Our target is an RNA-binding protein, or possibly one domain of it: MLATIQTKIDNLQNGKKLILGSGVKMDEMHKLVTLCEHLQAEGVIKILKINQDAQSNKKVSDSIIVEKI

We start from this nanobody, numbered sequentially along its chain: EVQLVESGGGLVQPGGSLRLSCAASGVTLSDASTGWFRQAPGKGREFVATHFKLDDFVRTNYADSVKGRFTISRDNAGNSVYLQMNSLRAEDTAVYYCLFAEYDFSGGVKVIDYWGQGTQVTVSS

Backbone model:
Amino acid sequence: MLATIQTKIDNLQNGKKLILGSGVKMDEMHKLVTLCEHLQAEGVIKILKINQDAQSNKKVSDSIIVEKI
Amino acid sequence: EVQLVESGGGLVQPGGSLRLSCAASGVTLSDASTGWFRQAPGKGREFVATHFKLDDFVRTNYADSVKGRFTISRDNAGNSVYLQMNSLRAEDTAVYYCLFAEYDFSGGVKVIDYWGQGTQVTVSS
């Protein structure tokens, strides 16, 4: 999963956006968020939104929207 | 408790080399992501190099300004991470910080960042 996501981000043009996490199970979604936060710290992406319908304590996140820098 | 001890900084001439070390205790290096960041006077903290590790996924990356000159490496037996800095330039002058990051997925994502105190690198004639 993470290697596939990294490849998608690597192929994304600067300034383009990507919605990630569709069909990803909750126990894998936290790893995706962790990768994205790390890539933001490297300056590779900017996190625009973490969909947090899970703020009701049922879910952590459903999707994450990133922009290639 | 986790402790990170940085060493190897100093004064060096342009074109010179230094090797920074970061020794960790209270955290197992093989289970953590590691990295180096730096902060020049009057500037924000800047990404230099990382070794990201999560499950079987591994990513090593460098800031464009240091790529080809700096190398991050790890010694799992000694629980240490290193930054080999070659072909140093005046622009590399900064306080260098090591980072260890642990992940705790119980109850959701929690990233615990540990930072060293920093070691000064000065590149000057």

Every structure and outcome here is a computed prediction, and none is a laboratory measurement.

## Round 1

We begin in the binder's CDR2 with Thr50Val, Phe52Arg and Phe57Ile, and predicted binding is greatly reduced. In the starting design, Thr50 hydrogen-bonds to the target's Glu42. Phe52 rests on the target's helical Thr34, Leu35 and His38, and Phe57 on its Leu2, Ala3 and Gln6.

The variant cannot be placed reliably. Losing a hydroxyl and pushing a charge into a largely nonpolar patch could both hurt, but we can't separate the effects. The starting sequence remains our working design.

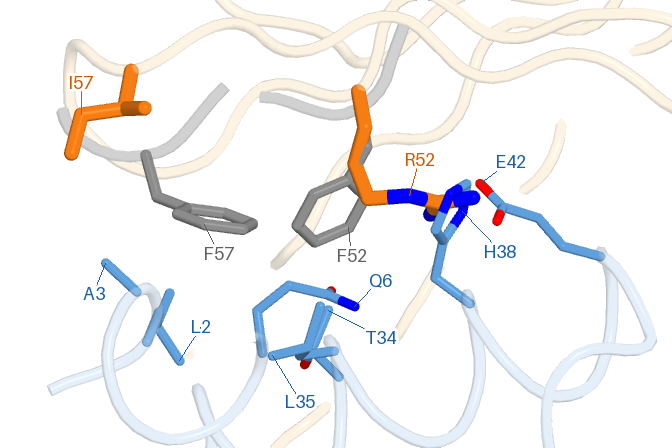
Phe52Arg and Phe57Ile overlaid on the earlier pose, with old side chains gray, new ones orange and target residues, including Leu2, Leu35 and His38, blue. Dashes in these pictures mark polar contacts in a single prediction; the description keeps to bonds found in a majority of the models.

## Round 2

With Tyr103Phe, Val111Glu and Asp113Asn in CDR3, the design ranks far worse. Of the original residues, only Tyr103 steadily touches the target, at Thr34, and the variant has no dependable pose. The new glutamate might be repelled by the target's nearby Glu37, though that is only an inference.

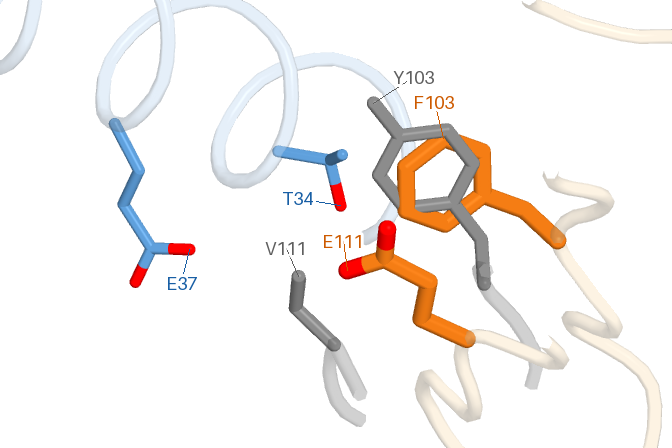
Tyr103Phe and Val111Glu beside target Thr34 and Glu37.

## Round 3

Phe105Lys, alone in CDR3, leaves predicted binding essentially unchanged. The phenylalanine lies against the target's His30 and Lys31, while the lysine finds no lasting partner. So a visible contact can apparently be given up at little cost. The working design keeps Phe105.

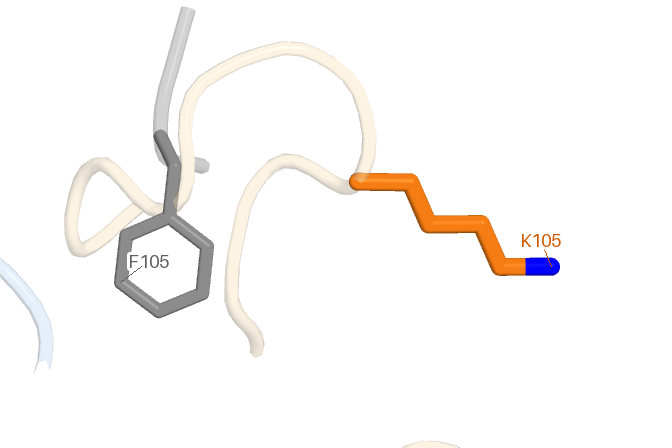
Phe105Lys, with the old binder overlaid on the new pose and no target residue near enough to draw.

## Round 4

Next come Leu54Tyr and Phe57Glu in CDR2, with Tyr103Phe in CDR3. This variant is predicted to bind far worse. Leu54 normally touches the target's Leu2, Lys31 and Thr34, sharing Leu2 with Phe57. No convincing complex emerges, perhaps because added bulk and charge disturb that hydrophobic cover.

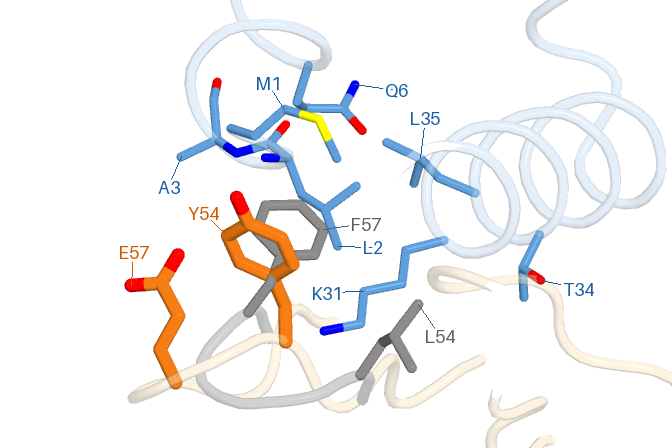
Leu54Tyr and Phe57Glu overlaid on the earlier pose, near target Leu2, Gln6 and Lys31.

## Round 5

Arg59Tyr in CDR2 joins Phe105Ser and Val109Gln in CDR3, and predicted binding is sharply reduced. Arg59 lies along the target's Gln6 and Leu39 and forms a salt bridge with its Glu42, while both original CDR3 residues touch its His30. The new pose is uncertain. Tyrosine cannot supply that salt bridge, although any of these mutations could contribute.

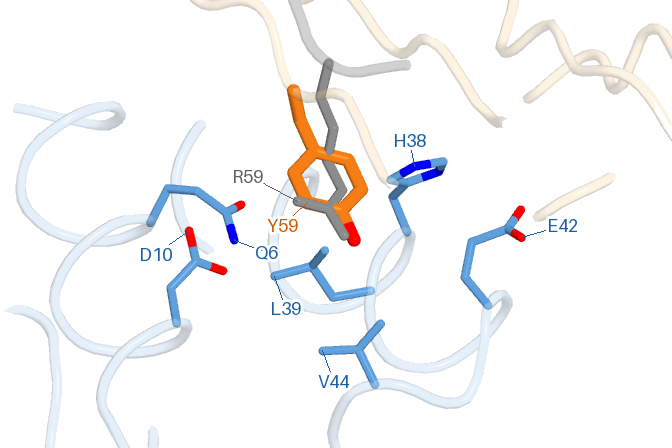
Arg59Tyr among target Gln6, Leu39 and Glu42.

## Round 6

What about Phe52Met by itself? It ranks far worse. Methionine keeps this CDR2 position hydrophobic, yet the binder loses its well-defined placement. We can infer that the target's Thr34, Leu35 and His38 favor a flat, rigid ring over a flexible chain.

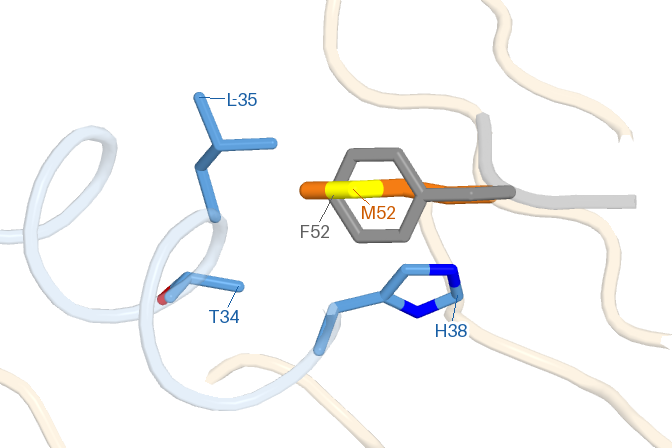
Phe52Met against target Thr34, Leu35 and His38.

## Round 7

Combining Phe52Leu, Phe57Ser and Arg59Glu in CDR2 greatly reduces predicted binding. Both rings that lie on the target's helices are gone, and the residue paired with its Glu42 turns negative. Poorer packing and charge repulsion are plausible causes, but we have no trustworthy pose to check.

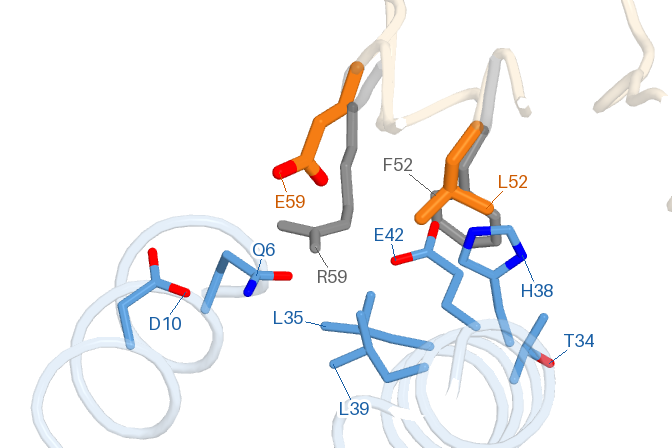
Phe52Leu and Arg59Glu overlaid on the earlier pose, near target Leu35, His38 and Glu42.

## Round 8

With just Leu54Glu in CDR2, the nanobody is predicted to bind much worse. You might expect glutamate to pair with the target's Lys31, but no clear binding mode appears. The binder's Asp55 already provides that salt bridge in the working design, and leucine's nonpolar contact with target Leu2 probably matters more.

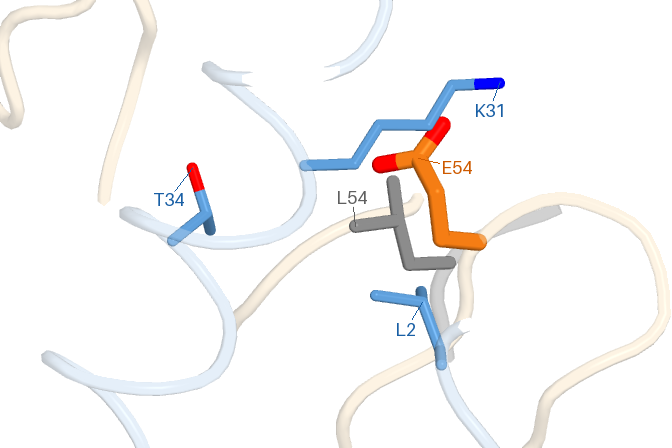
Leu54Glu beside target Leu2, Lys31 and Thr34.

## Round 9

Phe52Tyr adds only a hydroxyl to the CDR2 ring, and the design ranks far worse. Its position on the target is unresolved. The patch around target Leu35 may lack room for the hydroxyl, or a partner to repay the cost of burying it.

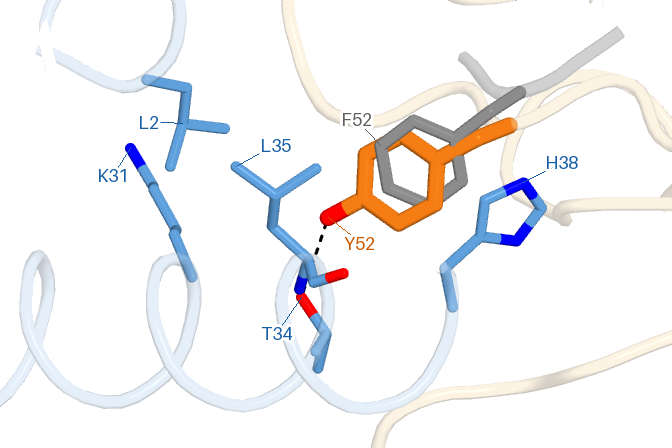
Phe52Tyr among target Leu2, Thr34, Leu35 and His38.

## Round 10

At the same position, Phe52Thr leaves predicted binding much reduced. Again we get no reliable complex. Threonine is short and polar, so it probably cannot span the target's Thr34, Leu35 and His38 as phenylalanine does.

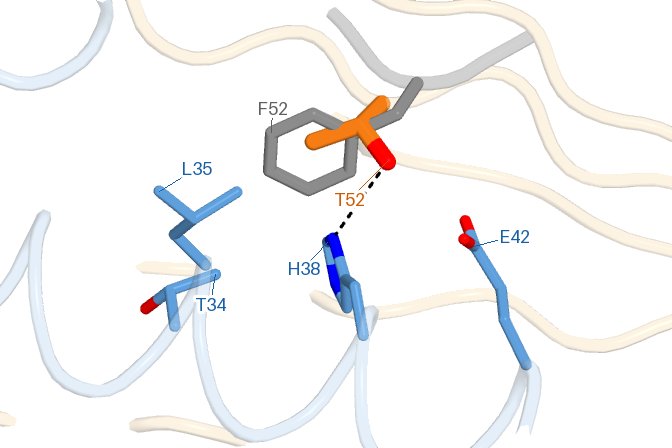
Phe52Thr with target Thr34, Leu35, His38 and Glu42.

## Round 11

Now take Arg59Lys in CDR2 with Phe105Ser and Val109Thr in CDR3. The combination ranks far worse, and its contacts can't be read with confidence. Lysine keeps the charge but may fit target Glu42 less well than arginine's broad guanidinium group, while the other mutations remove nonpolar surface from beside target His30.

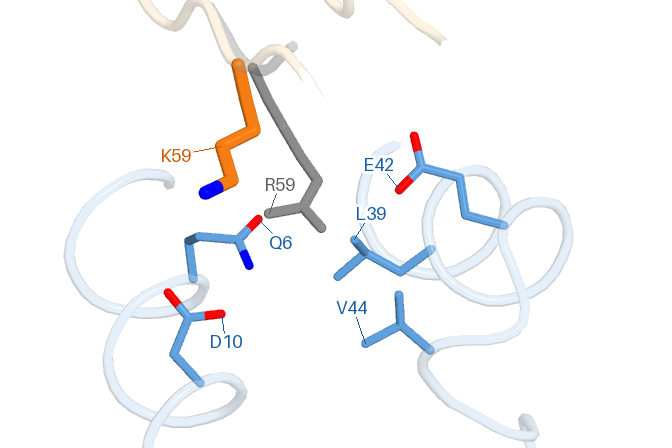
Arg59Lys near target Gln6, Leu39 and Glu42.

## Round 12

Ala101Lys, Tyr103Phe and Val109Pro all sit in CDR3, and together they improve predicted binding. Lys101 reaches the target's His38, where alanine had no steady contact. Phe103 keeps tyrosine's contact with target Thr34. Pro109 stays on the target's His30 and extends to its Val33 and to Gln52 on a strand.

Elsewhere, the binder's Ser33 gains a hydrogen bond to target His38, and framework Phe37 meets target Ala41. In exchange, Leu54 lets go of target Thr34, and Phe105 of target Lys31. A wider footprint and a loop stiffened by proline could explain the gain, but the credit belongs to the set. All three mutations enter the working design.

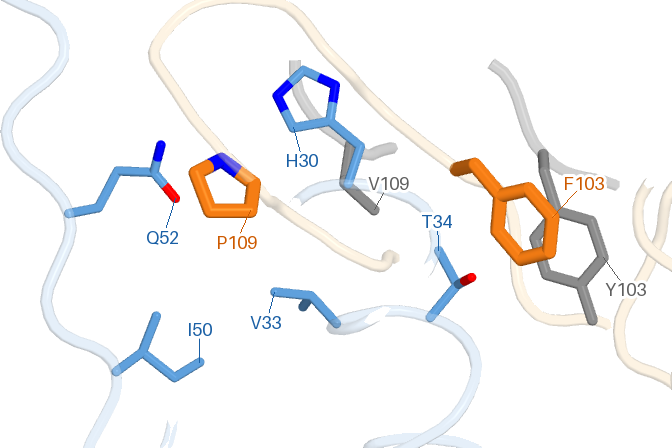
Val109Pro and Tyr103Phe with target His30, Val33, Thr34 and Gln52.

## Round 13

On that background, Leu54Ile in CDR2 is predicted to bind better. Isoleucine retains leucine's contacts with the target's Leu2 and Lys31 and recovers its Thr34. Around it, Phe52 gains target Leu2, Phe57 gains target Leu35 and Lys101 gains target Glu37, while Phe103 leaves target Thr34.

Set beside the glutamate result, this suggests a hydrophobic site where branching nearer the backbone fits more snugly. We carry Ile54 forward.

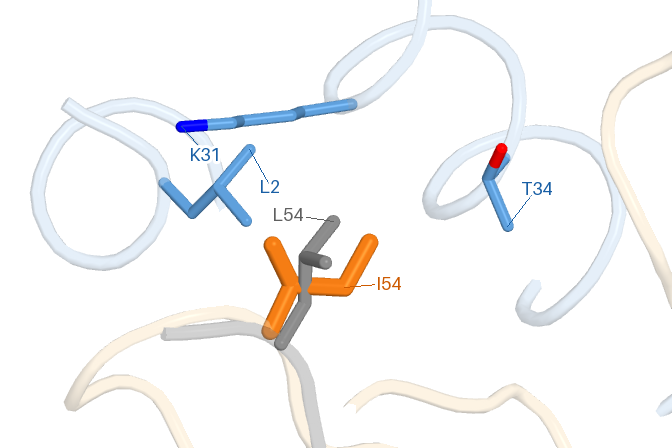
Leu54Ile against target Leu2, Lys31 and Thr34.

## Round 14

Lys101Arg keeps the positive charge in CDR3, and it ranks worse than the working design. Lysine lies against both Glu37 and His38 of the target. Arginine stays on Glu37 and hydrogen-bonds to its backbone, but gives up His38. The new bond apparently doesn't repay the lost packing, so lysine stays.

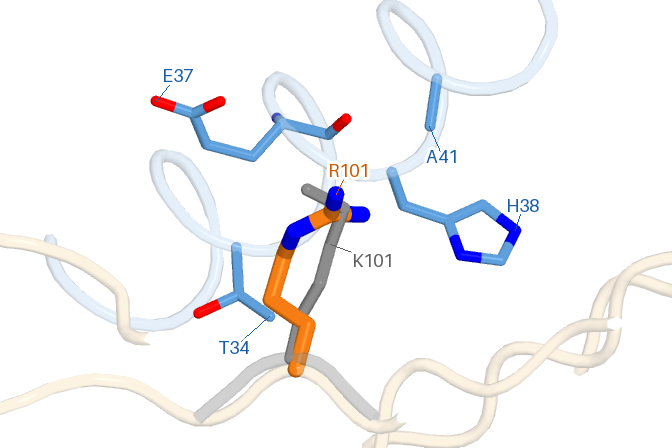
Lys101Arg beside target Glu37, His38 and Ala41.

## Round 15

With Ser33Leu in CDR1, plus Lys101Met and Gly108Leu in CDR3, predicted binding is greatly reduced. Leucine cannot make serine's hydrogen bond to target His38, and methionine removes the charge beside target Glu37. Gly108 only grazes the target's Gln52 and Lys59, though its flexibility may help the loop turn. Without a credible pose, these explanations remain guesses.

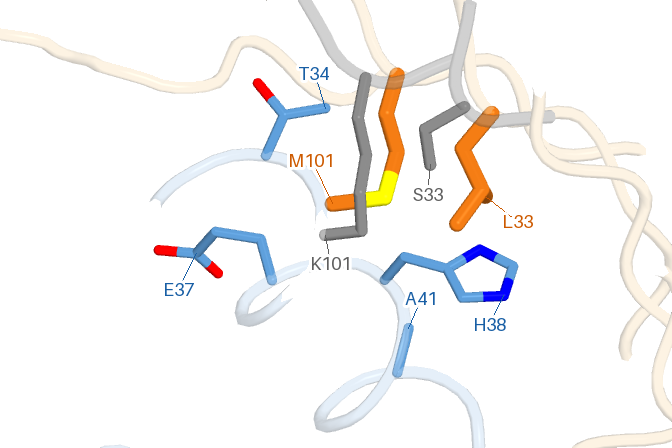
Lys101Met and Ser33Leu near target Glu37 and His38.

## Round 16

Here the binder takes Ser33Tyr and Thr34Tyr in CDR1 and Pro109Phe in CDR3, and it ranks far worse. In the working design, Ser33 bonds to target His38, the binder's own Thr34 just brushes that histidine, and Pro109 now rests on target Ile50 and Gln52. The variant has no settled placement, perhaps because the large rings crowd the interface.

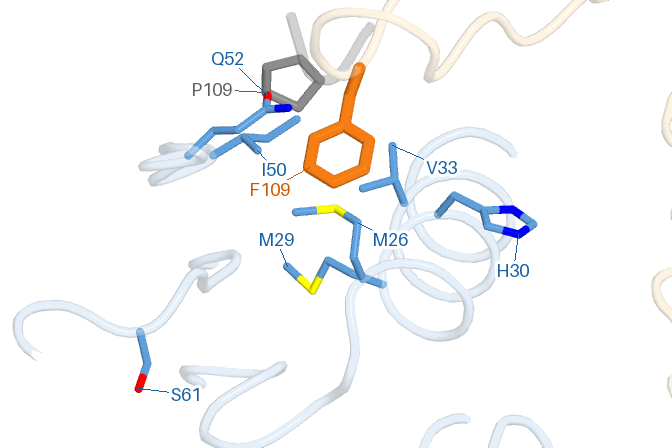
Pro109Phe among target His30, Val33, Ile50 and Gln52.

## Round 17

Phe52Val in CDR2, with Lys101Arg and Val111His in CDR3, is predicted to bind far worse. Phe52 covers the target's Leu2, Thr34, Leu35 and His38, whereas valine reaches only His38. Arg101 this time keeps target His38 and loses Glu37. His111 trades valine's contact with target Val33 for Thr34 and adds a hydrogen bond to target Glu37.

Other contacts shift in both directions. The lost ring is a likely contributor, given the single mutations at position 52, but this round doesn't isolate it.

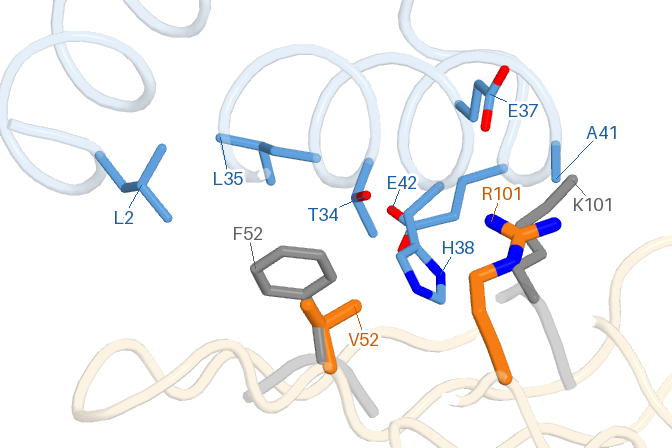
Phe52Val and Lys101Arg with target Leu2, Leu35, Glu37 and His38.

## Round 18

Ser33Tyr on its own, in CDR1, sharply reduces predicted binding. Tyrosine still touches the target's His38, but replaces serine's hydrogen bond there with one to its Glu42. Despite some gains elsewhere, Phe52 loses target Leu2, Lys101 loses target Glu37 and Phe103 loses target His30. The larger side chain seems to nudge the binder out of its fit.

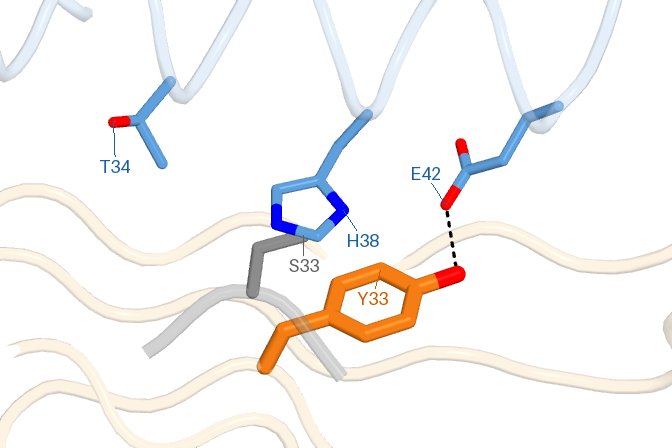
Ser33Tyr beside target Thr34, His38 and Glu42.

## Round 19

We return to Phe52Tyr in CDR2, now on the updated working design, and it ranks far worse. Tyrosine holds the target's Leu35 and His38 but loses its Leu2 and Thr34. Some neighbors gain contacts, yet the binder's Thr50 parts from target His38 and no longer hydrogen-bonds to Glu42. One hydroxyl appears enough to disturb both packing and nearby polar bonding.

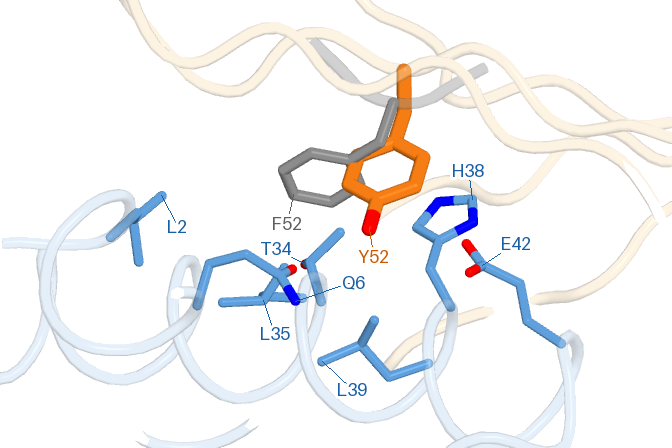
Phe52Tyr among target Leu2, Thr34, Leu35, His38 and Glu42.

## What the predictions favor

The best design overall carries Leu54Ile, Ala101Lys, Tyr103Phe and Val109Pro. It ranks far better than the start, and its interface is predicted with confidence.

Here is its sequence: EVQLVESGGGLVQPGGSLRLSCAASGVTLSDASTGWFRQAPGKGREFVATHFKIDDFVRTNYADSVKGRFTISRDNAGNSVYLQMNSLRAEDTAVYYCLFKEFDFSGGPKVIDYWGQGTQVTVSS

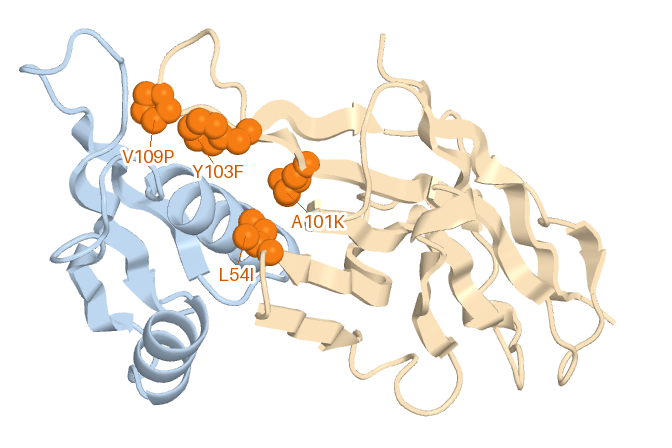
The whole final complex, with the target pale blue, the binder pale orange and side chains that differ from the start as orange spheres.

So what does this target want? The predictions favor a closely fitted hydrophobic CDR2 over the target's Leu2, Thr34, Leu35 and His38. That means phenylalanine at binder position 52 and isoleucine at 54. Beside them, Phe57 extends the cover, Asp55 pairs with target Lys31, and Thr50, Arg59 and framework Asn61 give target Glu42 polar partners, although none of these is tested alone.

Near target His38, the predictions prefer a small hydrogen-bonding serine at binder position 33, and lysine over arginine at 101. The binder's Phe103, Pro109 and Val111 spread nonpolar contact along the helix and onto the strand, while position 105 looks more forgiving.

For predicted binding, avoid replacing the binder's Phe52, even with a close relative, putting a negative charge at 54, or adding bulk at 33. And be wary of any new hydrogen bond that comes at the price of packing you already have.